# Nanobody variants against a bacterial response regulator

The target is a bacterial response regulator containing CheY-like receiver and winged-helix DNA-binding domains.

Target sequence: MTYTIALVEDDEALRNNYAQALIRDGYQVNSYDSRAEASSAFASKLPDLAILDVMLHDEMEGGFELCRELRNLSPTLPIIFLTARNSDLDRVSGLRLGAWDYLTKDTTTLDFLPVRISALFKMLEAIAGTATRRDETVVVHGSLRIEEERKQIYWKDKQISLTLTEFWILTALVRRPGHVKSHDQLMAAANVVVTNNAIAAHVRRIREKFRETDPEFDAISAEYGMGYRWIER

Starting nanobody, numbered sequentially like the target: EVQLVESGGGLVQPGGSLTLSCAASGFTFDDYDMAWYRQAPGKKRELVAGIDVLGDTGYMDSVKGRFTISRDNAKNSVYLQMNSLRAEDTAVYYCAAGLDLVLLNLDYWGQGTLVTVSS

Folding the sequences together gives this model.
């Protein structure tokens, strides 16, 4: 199976360098130099993963707008920001929009980005493979039901569409209800390489998604200075 | 540029009530978690209550059931309703803002407002 990656970056040299690294790893890469070009392409066909710069030509938040457009088309599509904008607020903003990760442009990122993407796709392949099997592990925690092999979550019998990162954070919390999980523990469970604000952004997205079904959802408790825990109600 | 301005402190009898207010300016209020801290004479500053951008709250154990934090994003304000006040609640109360209360990453602080609980 050949995965298609969309790369949206207005700097031609960087765009070519990132595309070449990903092509070397066996991906099909569709490159775009603007939000308008990418948006047009996404309306016709979605990639398997999108890599977005935030600043696209004169659009200071073109990548954020594109992420919003992609989330309207798919709540689960892997989206990674790769950008020079690295303030804590920028990182939190991108993750709150539903990105899986927010990475700064540097030579270190170029070296390990293809490895991280390979790990994500291997995990997506494992999920797709288990979806065709009859062996289903179902775990129930009060109103929460988890189909572990299919990576599907139900709250009060309604399906909640989580990204893979969100699913792993949730399952880490519910594995030992009432036990506090630190940011480091949740980052390890989610396989996320981001700033210290990333876990909070993912937890916020999880809460928002549950609250679309149950406005009174409060099963994730923040323990200030320590982390998060799952409280069965 | 950033300002957090507390108000509503004062002298109150034990068992009384006060409402603290914090008016924020100079940043996008809706993007920040808000908190109240307090510092009693001779003690370390401590977290009293927090409220995140979604409205989820947390409280220190000694104030649970007595204090209520709330926010009004239209007014760029956060409030602390303090009921059943006790002498040990006497402190300078500070408003604070940050992107992640769970990590206690607080970027901005107010000047504080004094609350004195005395019979």
């Amino acid at each position: 199976m050949t995965y298609t990656i969309a790369l949206v970056e207005d700097d031609e040299a960087l765009r070519n360098n990132y595309a070449q690294a990903l092509i070397r790893d066996g991906y099909q890469v569709n490159s775009y130099d603007s939000r308008a070009e990418a948006s047009s392409a996404f309306a016709s066909k979605l990639p398997d993963l999108a890599i977005l710069d935030v600043m696209l030509h004169d659009e200071m938040e073109g990548g954020f707008e594109l992420c919003r457009e992609l989330r309207n088309l798919s709540p689960t599509l892997p989206i990674i920001f790769l950008t020079a904008r690295n303030s804590d607020l920028d990182r939190v903003s991108g993750l709150r929009l539903g990105a899986w990760d927010y990475l700064t442009k540097d030579t270190t990122t170029l070296d390990f980005l293809p490895v991280r993407i390979s790990a994500l796709f291997k995990m997506l392949e494992a999920i797709a493979g288990t979806a065709t099997r009859r062996d289903e592990t179902v775990v129930v925690h009060g109103s929460l039901r988890i189909e572990e092999e299919r990576k599907q979550i139900y709250w009060k019998d309604k399906q909640i569409s989580l990204t893979l990162t969100e699913f792993w954070i949730l399952t880490a919390l519910v594995r030992r209800p009432g036990h506090v999980k630190s940011h480091d523990q949740l980052m390890a469970a989610a396989n996320v390489v981001v700033t210290n604000n990333a876990i909070a952004a993912h937890v916020r997205r999880i809460r928002e998604k549950f609250r679309e079904t149950d406005p009174e959802f409060d099963a994730i408790s923040a323990e200030y200075g320590m982390g998060y825990r799952w409280i069965e109600r | 540029e950033v300002q957090l301005v507390e108000s509503g402190g004062g002298l109150v009898q034990p068992g009384g009530s006060l409402t603290l207010s914090c008016a924020a300016s100079g940043f996008t209020f809706d993007d920040y978690d808000m908190a109240w801290y307090r510092q009693a004479p001779g003690k370390k500053r401590e977290l009293v209550a927090g409220i995140d951008v979604l409205g989820d709250t947390g409280y220190m154990d000694s104030v649970k059931g007595r204090f209520t934090i709330s926010r009004d994003n239209a007014k760029n304000s956060v409030y602390l309703q303090m009921n059943s006040l006790r002498a040990e609640d006497t402190a300078v109360y500070y408003c604070a803002a940050g992107l992640d209360l769970v990590l206690l990453n607080l970027d901005y602080w107010g000047q504080g407002t004094l609350v004195t609980v005395s019979s």

All structures and binding effects described here are computational predictions, not measurements.

## CDR1 and CDR2

Variant 1 combines D31M in CDR1 with G58A in CDR2 and ranks higher than the starting design. Binder Asp31 lies against target Leu89 and makes a backbone hydrogen bond to target Arg96, whereas Met31 extends along the same helix over Leu89, Val92, Ser93 and Arg96. A flexible nonpolar side chain plausibly suits this partly hydrophobic patch. Binder Ala58 rests on target Tyr224, which the glycine only grazes. Elsewhere, binder Asp30 gains a backbone hydrogen bond to Arg96 and binder Asp33 a salt bridge with target Arg204, while binder Gly50 and Val53 lose their links to Tyr224 and Arg96, respectively. Neither change can be credited alone. Both enter the template, the running best on which each later variant is built and judged.

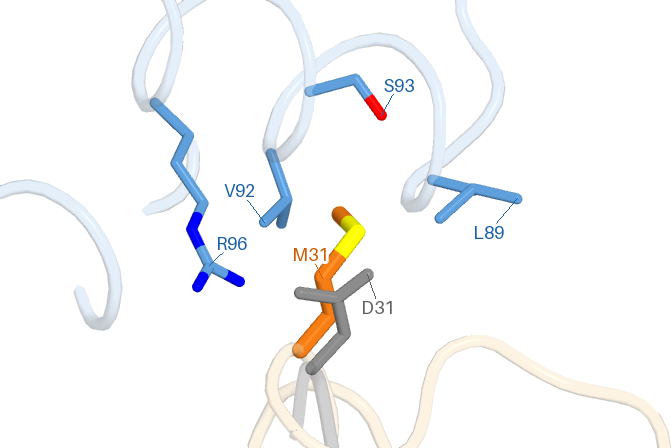
D31M beside target Leu89, Val92, Ser93 and Arg96, with the old side chain in gray, the new one in orange and target residues in blue. Here and below, any dashes link polar atoms that lie close in one sampled model; the text counts only contacts that most of the models share.

Variant 2, D52E in CDR2, is predicted to be beneficial. Binder Asp52 forms a salt bridge with target Arg207. Glutamate keeps that pairing and also hydrogen-bonds to and leans on target Tyr224, although binder Leu54 loses contact with Arg207. The extra methylene probably lets one acidic side chain serve both the target helix and the neighboring loop. Glu52 joins the template.

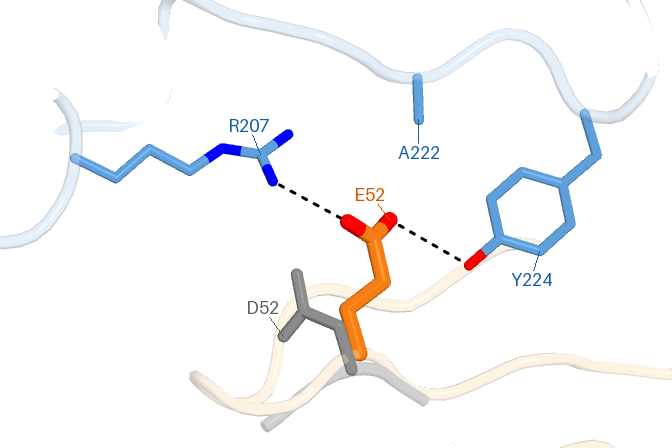
D52E with target Arg207, Ala222 and Tyr224.

Variant 3 pairs V53D with D56L, both in CDR2, and ranks far lower. Binder position 53 trades nonpolar contact with target Arg204 for salt bridges to target Arg96 and Arg204. Position 56 makes the opposite exchange, giving up its salt bridge with target Arg211 to lie against target Arg207. Binder Met31 gains a backbone hydrogen bond to Arg96, but binder Asp30 loses its salt bridge there. The new ion pairs may not repay the lost ones and the cost of desolvating Asp53, though the two changes are not separated.

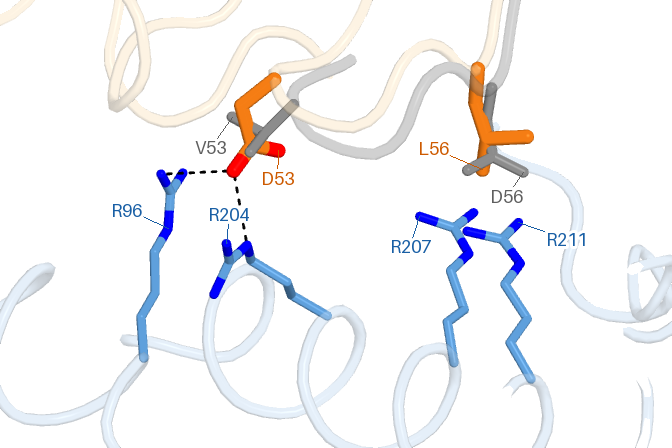
V53D and D56L with target Arg96, Arg204, Arg207 and Arg211.

## The CDR3 tip and the flanks of binder Met31

In variant 4, V102W in CDR3 is strongly disfavored by the calculation. Binder Val102 nestles among target His183, Ala222, Tyr224, Gly227 and Tyr228, and its backbone hydrogen-bonds to that of target Gly225. The tryptophan variant cannot be placed reliably on the target, so its contacts are unknown. An indole ring is probably too large for the recess that valine occupies.

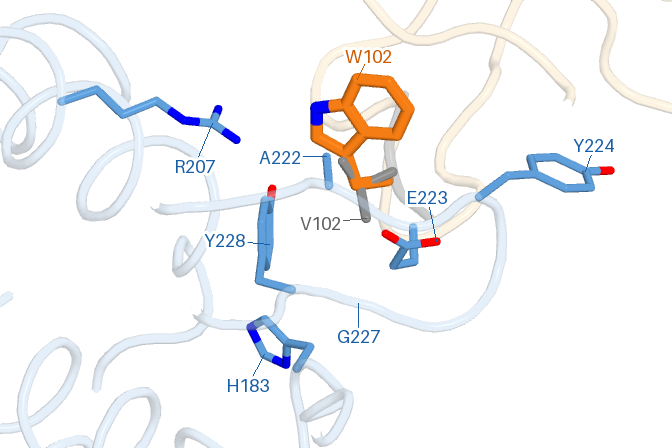
V102W with target His183, Arg207, Ala222, Glu223, Tyr224, Gly227 and Tyr228.

Variant 5 makes the change V102I at the same position and ranks far below the template. Isoleucine retains the valine's neighbors and the backbone hydrogen bond to target Gly225, so the contacts do not explain the drop. Taken with the tryptophan result, it suggests a site with little room for even one more carbon.

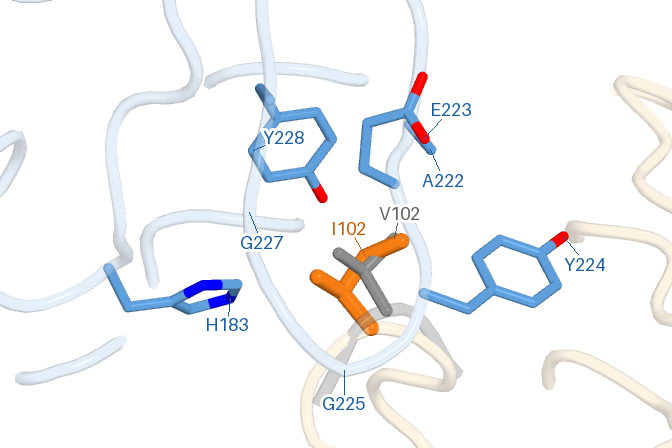
V102I with target His183, Ala222, Glu223, Tyr224, Gly225, Gly227 and Tyr228.

Variant 6 carries D30Q in CDR1 and L104H in CDR3, a combination predicted to be strongly deleterious. Binder Asp30 holds target Arg96 through a salt bridge and a backbone hydrogen bond, whereas the neutral glutamine scarcely reaches it. Binder Leu104 lies against target Gly225, and the more polar histidine meets target Tyr224 instead. The lost charge pairing, the altered fit against the loop, or both could be responsible.

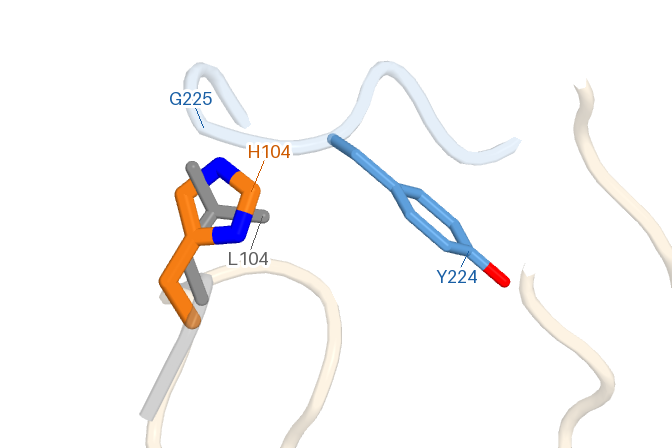
L104H with target Tyr224 and Gly225.

With Y32I in CDR1, variant 7 ranks far lower. Both tyrosine and isoleucine make only glancing contact with target Leu89, so direct contacts say little about the result. The adjacent binder Met31, however, loses its hold on Leu89. The aromatic ring may support the loop shape that presents Met31 to the target.

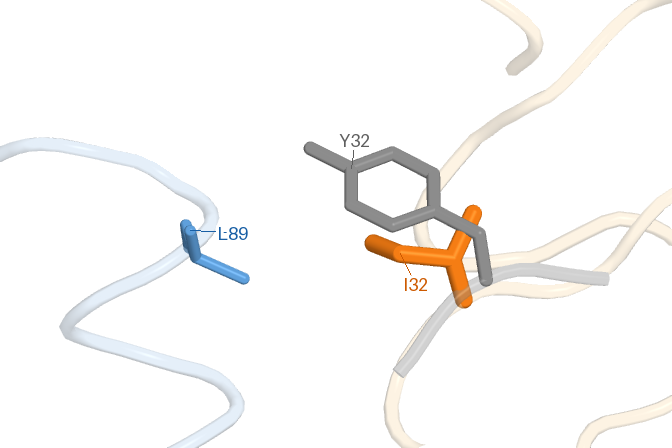
Y32I beside target Leu89.

Variant 8 introduces L101Y in CDR3, and the calculation strongly disfavors it. Binder Leu101 sits against target Tyr224, while the tyrosine variant yields no dependable model of the complex. A longer, rigid ring with a polar tip may not fit the space beside Tyr224.

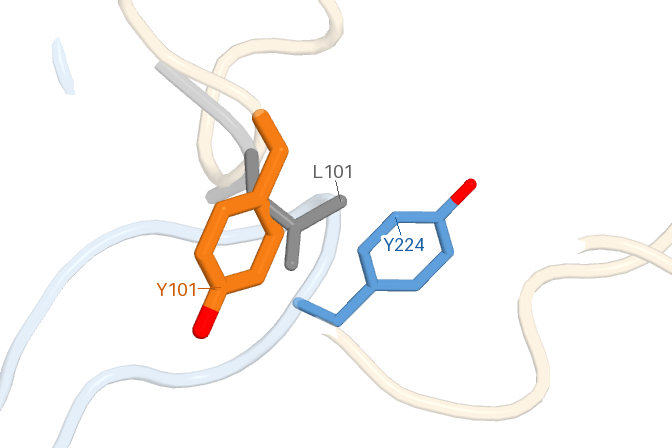
L101Y beside target Tyr224.

L101I, the change in variant 9, is predicted to be neutral. Isoleucine contacts target Tyr224 as leucine does. This position therefore seems to tolerate different branching as long as the side chain stays aliphatic and similar in size. The template keeps Leu101.

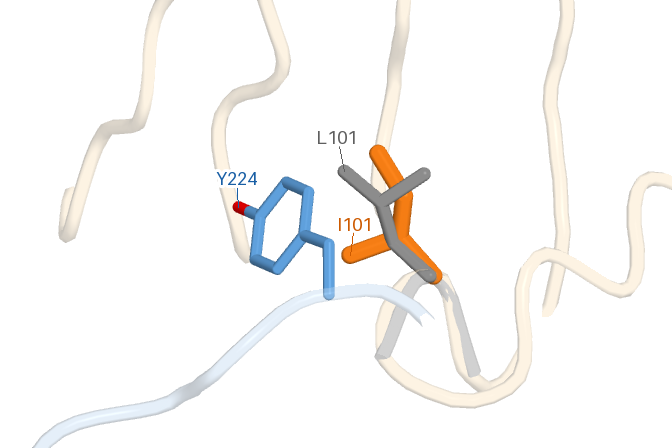
L101I beside target Tyr224.

## The binder's aspartates and their neighbors

Variant 10 joins D30I in CDR1 to D100N in CDR3 and ranks far lower. In the template, binder Asp30 pairs with target Arg96, and binder Asp100 hydrogen-bonds to target His183 while lying against it and target Ala200. No trustworthy bound arrangement emerges for the variant. Removing two negative charges opposite an arginine-rich surface is a plausible cause, but the share of each change is unknown.

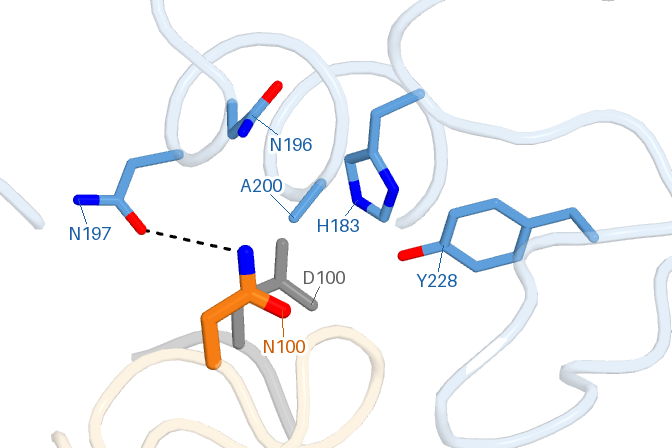
D100N with target His183, Asn196, Asn197, Ala200 and Tyr228.

In variant 11, the CDR2 changes D56I and A58I are together predicted to be strongly deleterious. They remove the carboxylate that pairs with target Arg211 and put a branched side chain where alanine meets target Tyr224. The resulting complex is too uncertain for new contacts to be assigned. Lost electrostatic attraction and crowding at Tyr224 are both reasonable explanations.

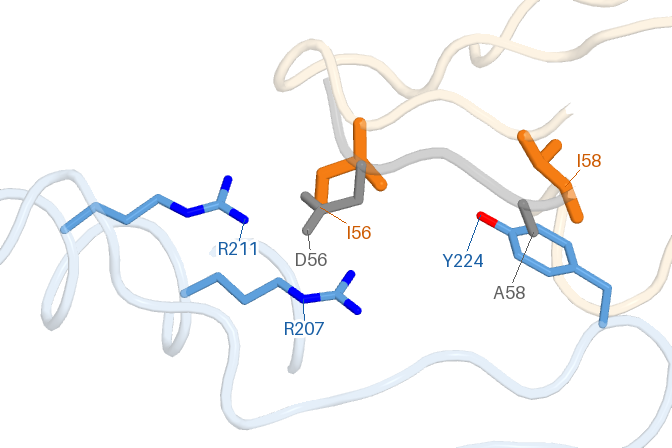
D56I and A58I with target Arg207, Arg211 and Tyr224.

Variant 12, with A58G in CDR2 and L103N in CDR3, is favored by the calculation. The restored binder Gly58 exchanges alanine's packing against target Tyr224 for a backbone hydrogen bond, and binder Gly50 regains its own backbone bond to that tyrosine. Binder Leu103 touches target His183 and Asn196, whereas Asn103 keeps only His183. Binder Asp30 also loses its salt bridge with target Arg96. Glycine may let Tyr224 approach the CDR2 backbone, and asparagine may suit its polar surroundings better than leucine, but neither effect is isolated. Both changes pass into the template.

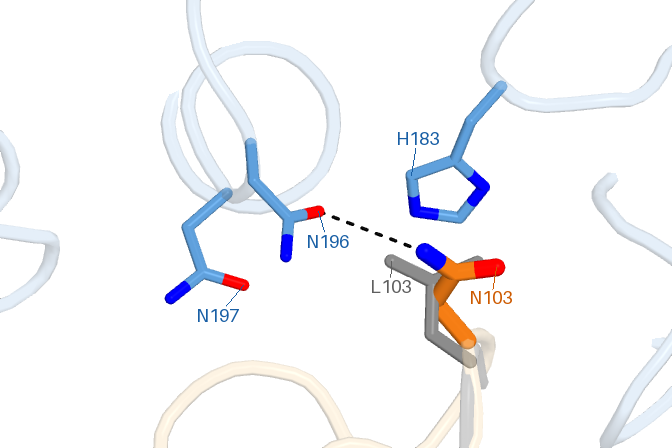
L103N with target His183, Asn196 and Asn197.

Variant 13 carries D56Q in CDR2 and ranks lower. In the current template, binder Asp56 forms salt bridges with target Arg207 and Arg211. Glutamine merely brushes these arginines and target Tyr224. Binder Leu54 picks up contact with Arg207 and a backbone hydrogen bond to Arg211, while binder Asp100 loses contact with target Asn197. This single change points to the value of a negative charge at position 56, consistent with the paired variants that contain D56L and D56I.

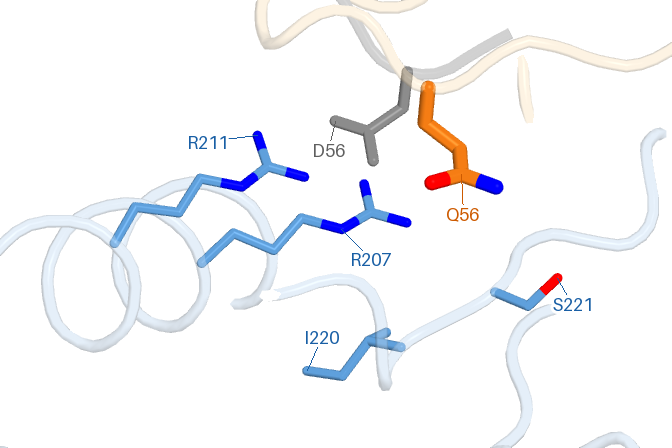
D56Q with target Arg207, Arg211, Ile220 and Ser221.

## The surfaces around target His183 and Tyr224

L99Y and N103Y, both in CDR3, make up variant 14, which the calculation strongly disfavors. Binder Leu99 contacts target Asp88 and Leu89, whereas Tyr99 contacts target Asp88 and Val92 and makes a backbone hydrogen bond to target Arg96. Binder Tyr103 reaches much farther than asparagine, hydrogen-bonding to the target backbone at Lys181 and His183 and touching target Ser182, His183, Ile199, Met226, Gly227 and Tyr228. Meanwhile, binder Asp100 loses its hydrogen bond to His183 and its packing against target His183 and Asn197. The rings may gain their contacts by displacing Asp100, a reminder that a broader footprint need not improve predicted binding.

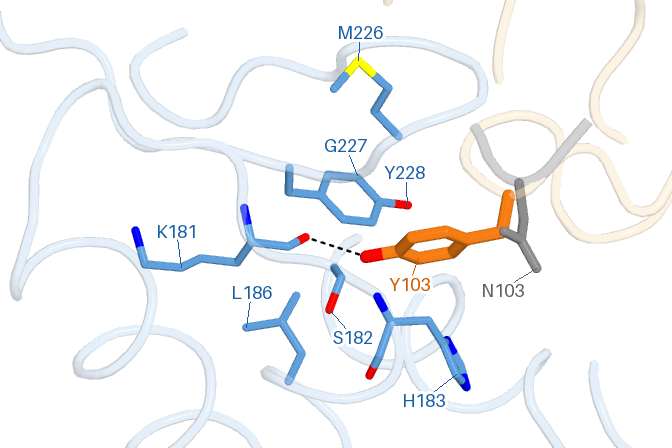
N103Y with target Lys181, Ser182, His183, Leu186, Met226, Gly227 and Tyr228.

Variant 15, E52H in CDR2, is predicted to be strongly deleterious. Binder Glu52 links target Arg207 and Tyr224, and with histidine in its place the binding mode is unresolved. Histidine lacks the negative charge that both aspartate and glutamate offer Arg207, and its ring may also fit poorly beside Tyr224.

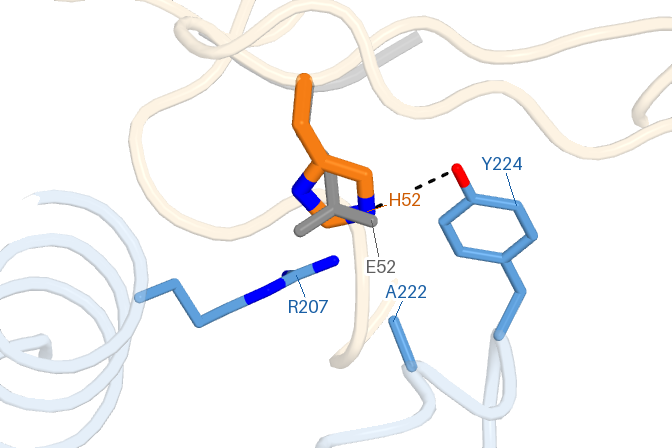
E52H with target Arg207, Ala222 and Tyr224.

Variant 16 combines E52Y in CDR2 with L101Y in CDR3 and ranks far lower. Both original residues lie against target Tyr224, and the glutamate also pairs with target Arg207. The variant has no reliable placement on the target. Because L101Y alone is strongly disfavored on an earlier template, it could account for this result, and the separate cost of E52Y remains unknown.

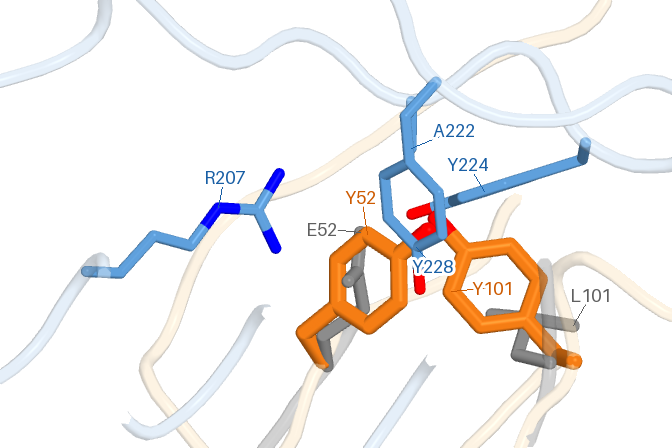
E52Y and L101Y laid onto the template's pose, with target Arg207, Ala222, Tyr224 and Tyr228.

In variant 17, D100E in CDR3 is disfavored by the calculation. Binder Asp100 hydrogen-bonds to target His183 and fits against target His183, Asn197 and Ala200. Glutamate keeps Ala200 but turns toward target Val92 and forms a salt bridge with target Arg91. Binder Met31 and Leu99 gain backbone hydrogen bonds to target Arg96, yet binder Asp33 loses its salt bridge with target Arg204 and binder Val102 its contact with target Tyr224. The same lengthening that is favored at position 52 appears here to draw the acid away from its partner and unsettle other contacts.

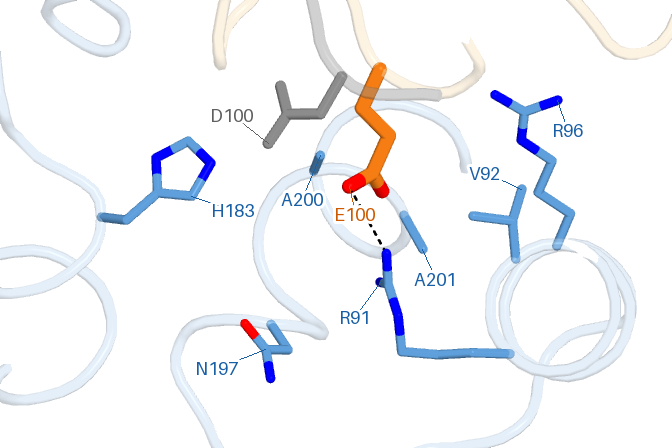
D100E with target Arg91, Val92, Arg96, His183, Asn197, Ala200 and Ala201.

## The interface as a whole

The best design overall is variant 12, which differs from the start by D31M, D52E and L103N, position 58 having returned to glycine. It ranks far higher than the starting design, and its interface is predicted with confidence.

Final nanobody: EVQLVESGGGLVQPGGSLTLSCAASGFTFDMYDMAWYRQAPGKKRELVAGIEVLGDTGYMDSVKGRFTISRDNAKNSVYLQMNSLRAEDTAVYYCAAGLDLVNLNLDYWGQGTLVTVSS

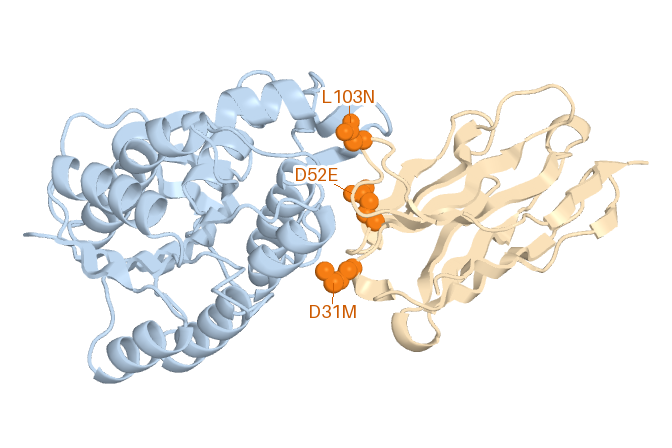
The whole final complex, with the target in pale blue, the binder in pale orange and the side chains that differ from the start as orange spheres.

The predictions favor a binder that meets target Arg204, Arg207 and Arg211 with acidic side chains, here Asp33, Glu52 and Asp56. Reach matters as well as charge. Glutamate is preferred at binder position 52, where it also engages target Tyr224, and aspartate at position 100, beside target His183. The target helix bearing Leu89 and Val92 is covered by the nonpolar binder residues Met31 and Leu99, with Tyr32 probably in a supporting role.

Around the target's Tyr224 loop, the calculation favors compact aliphatic side chains and access to the binder backbone. This means valine at binder position 102 and leucine or isoleucine at 101. Met31, Gly58, Leu99, Asn103 and Leu104 all belong to the favored design, although the evidence for each comes only from paired changes. The predictions argue against removing the negative charge at positions 52 and 56, lengthening Asp100, replacing Tyr32 with isoleucine, putting tyrosine at 101, or enlarging Val102 even slightly.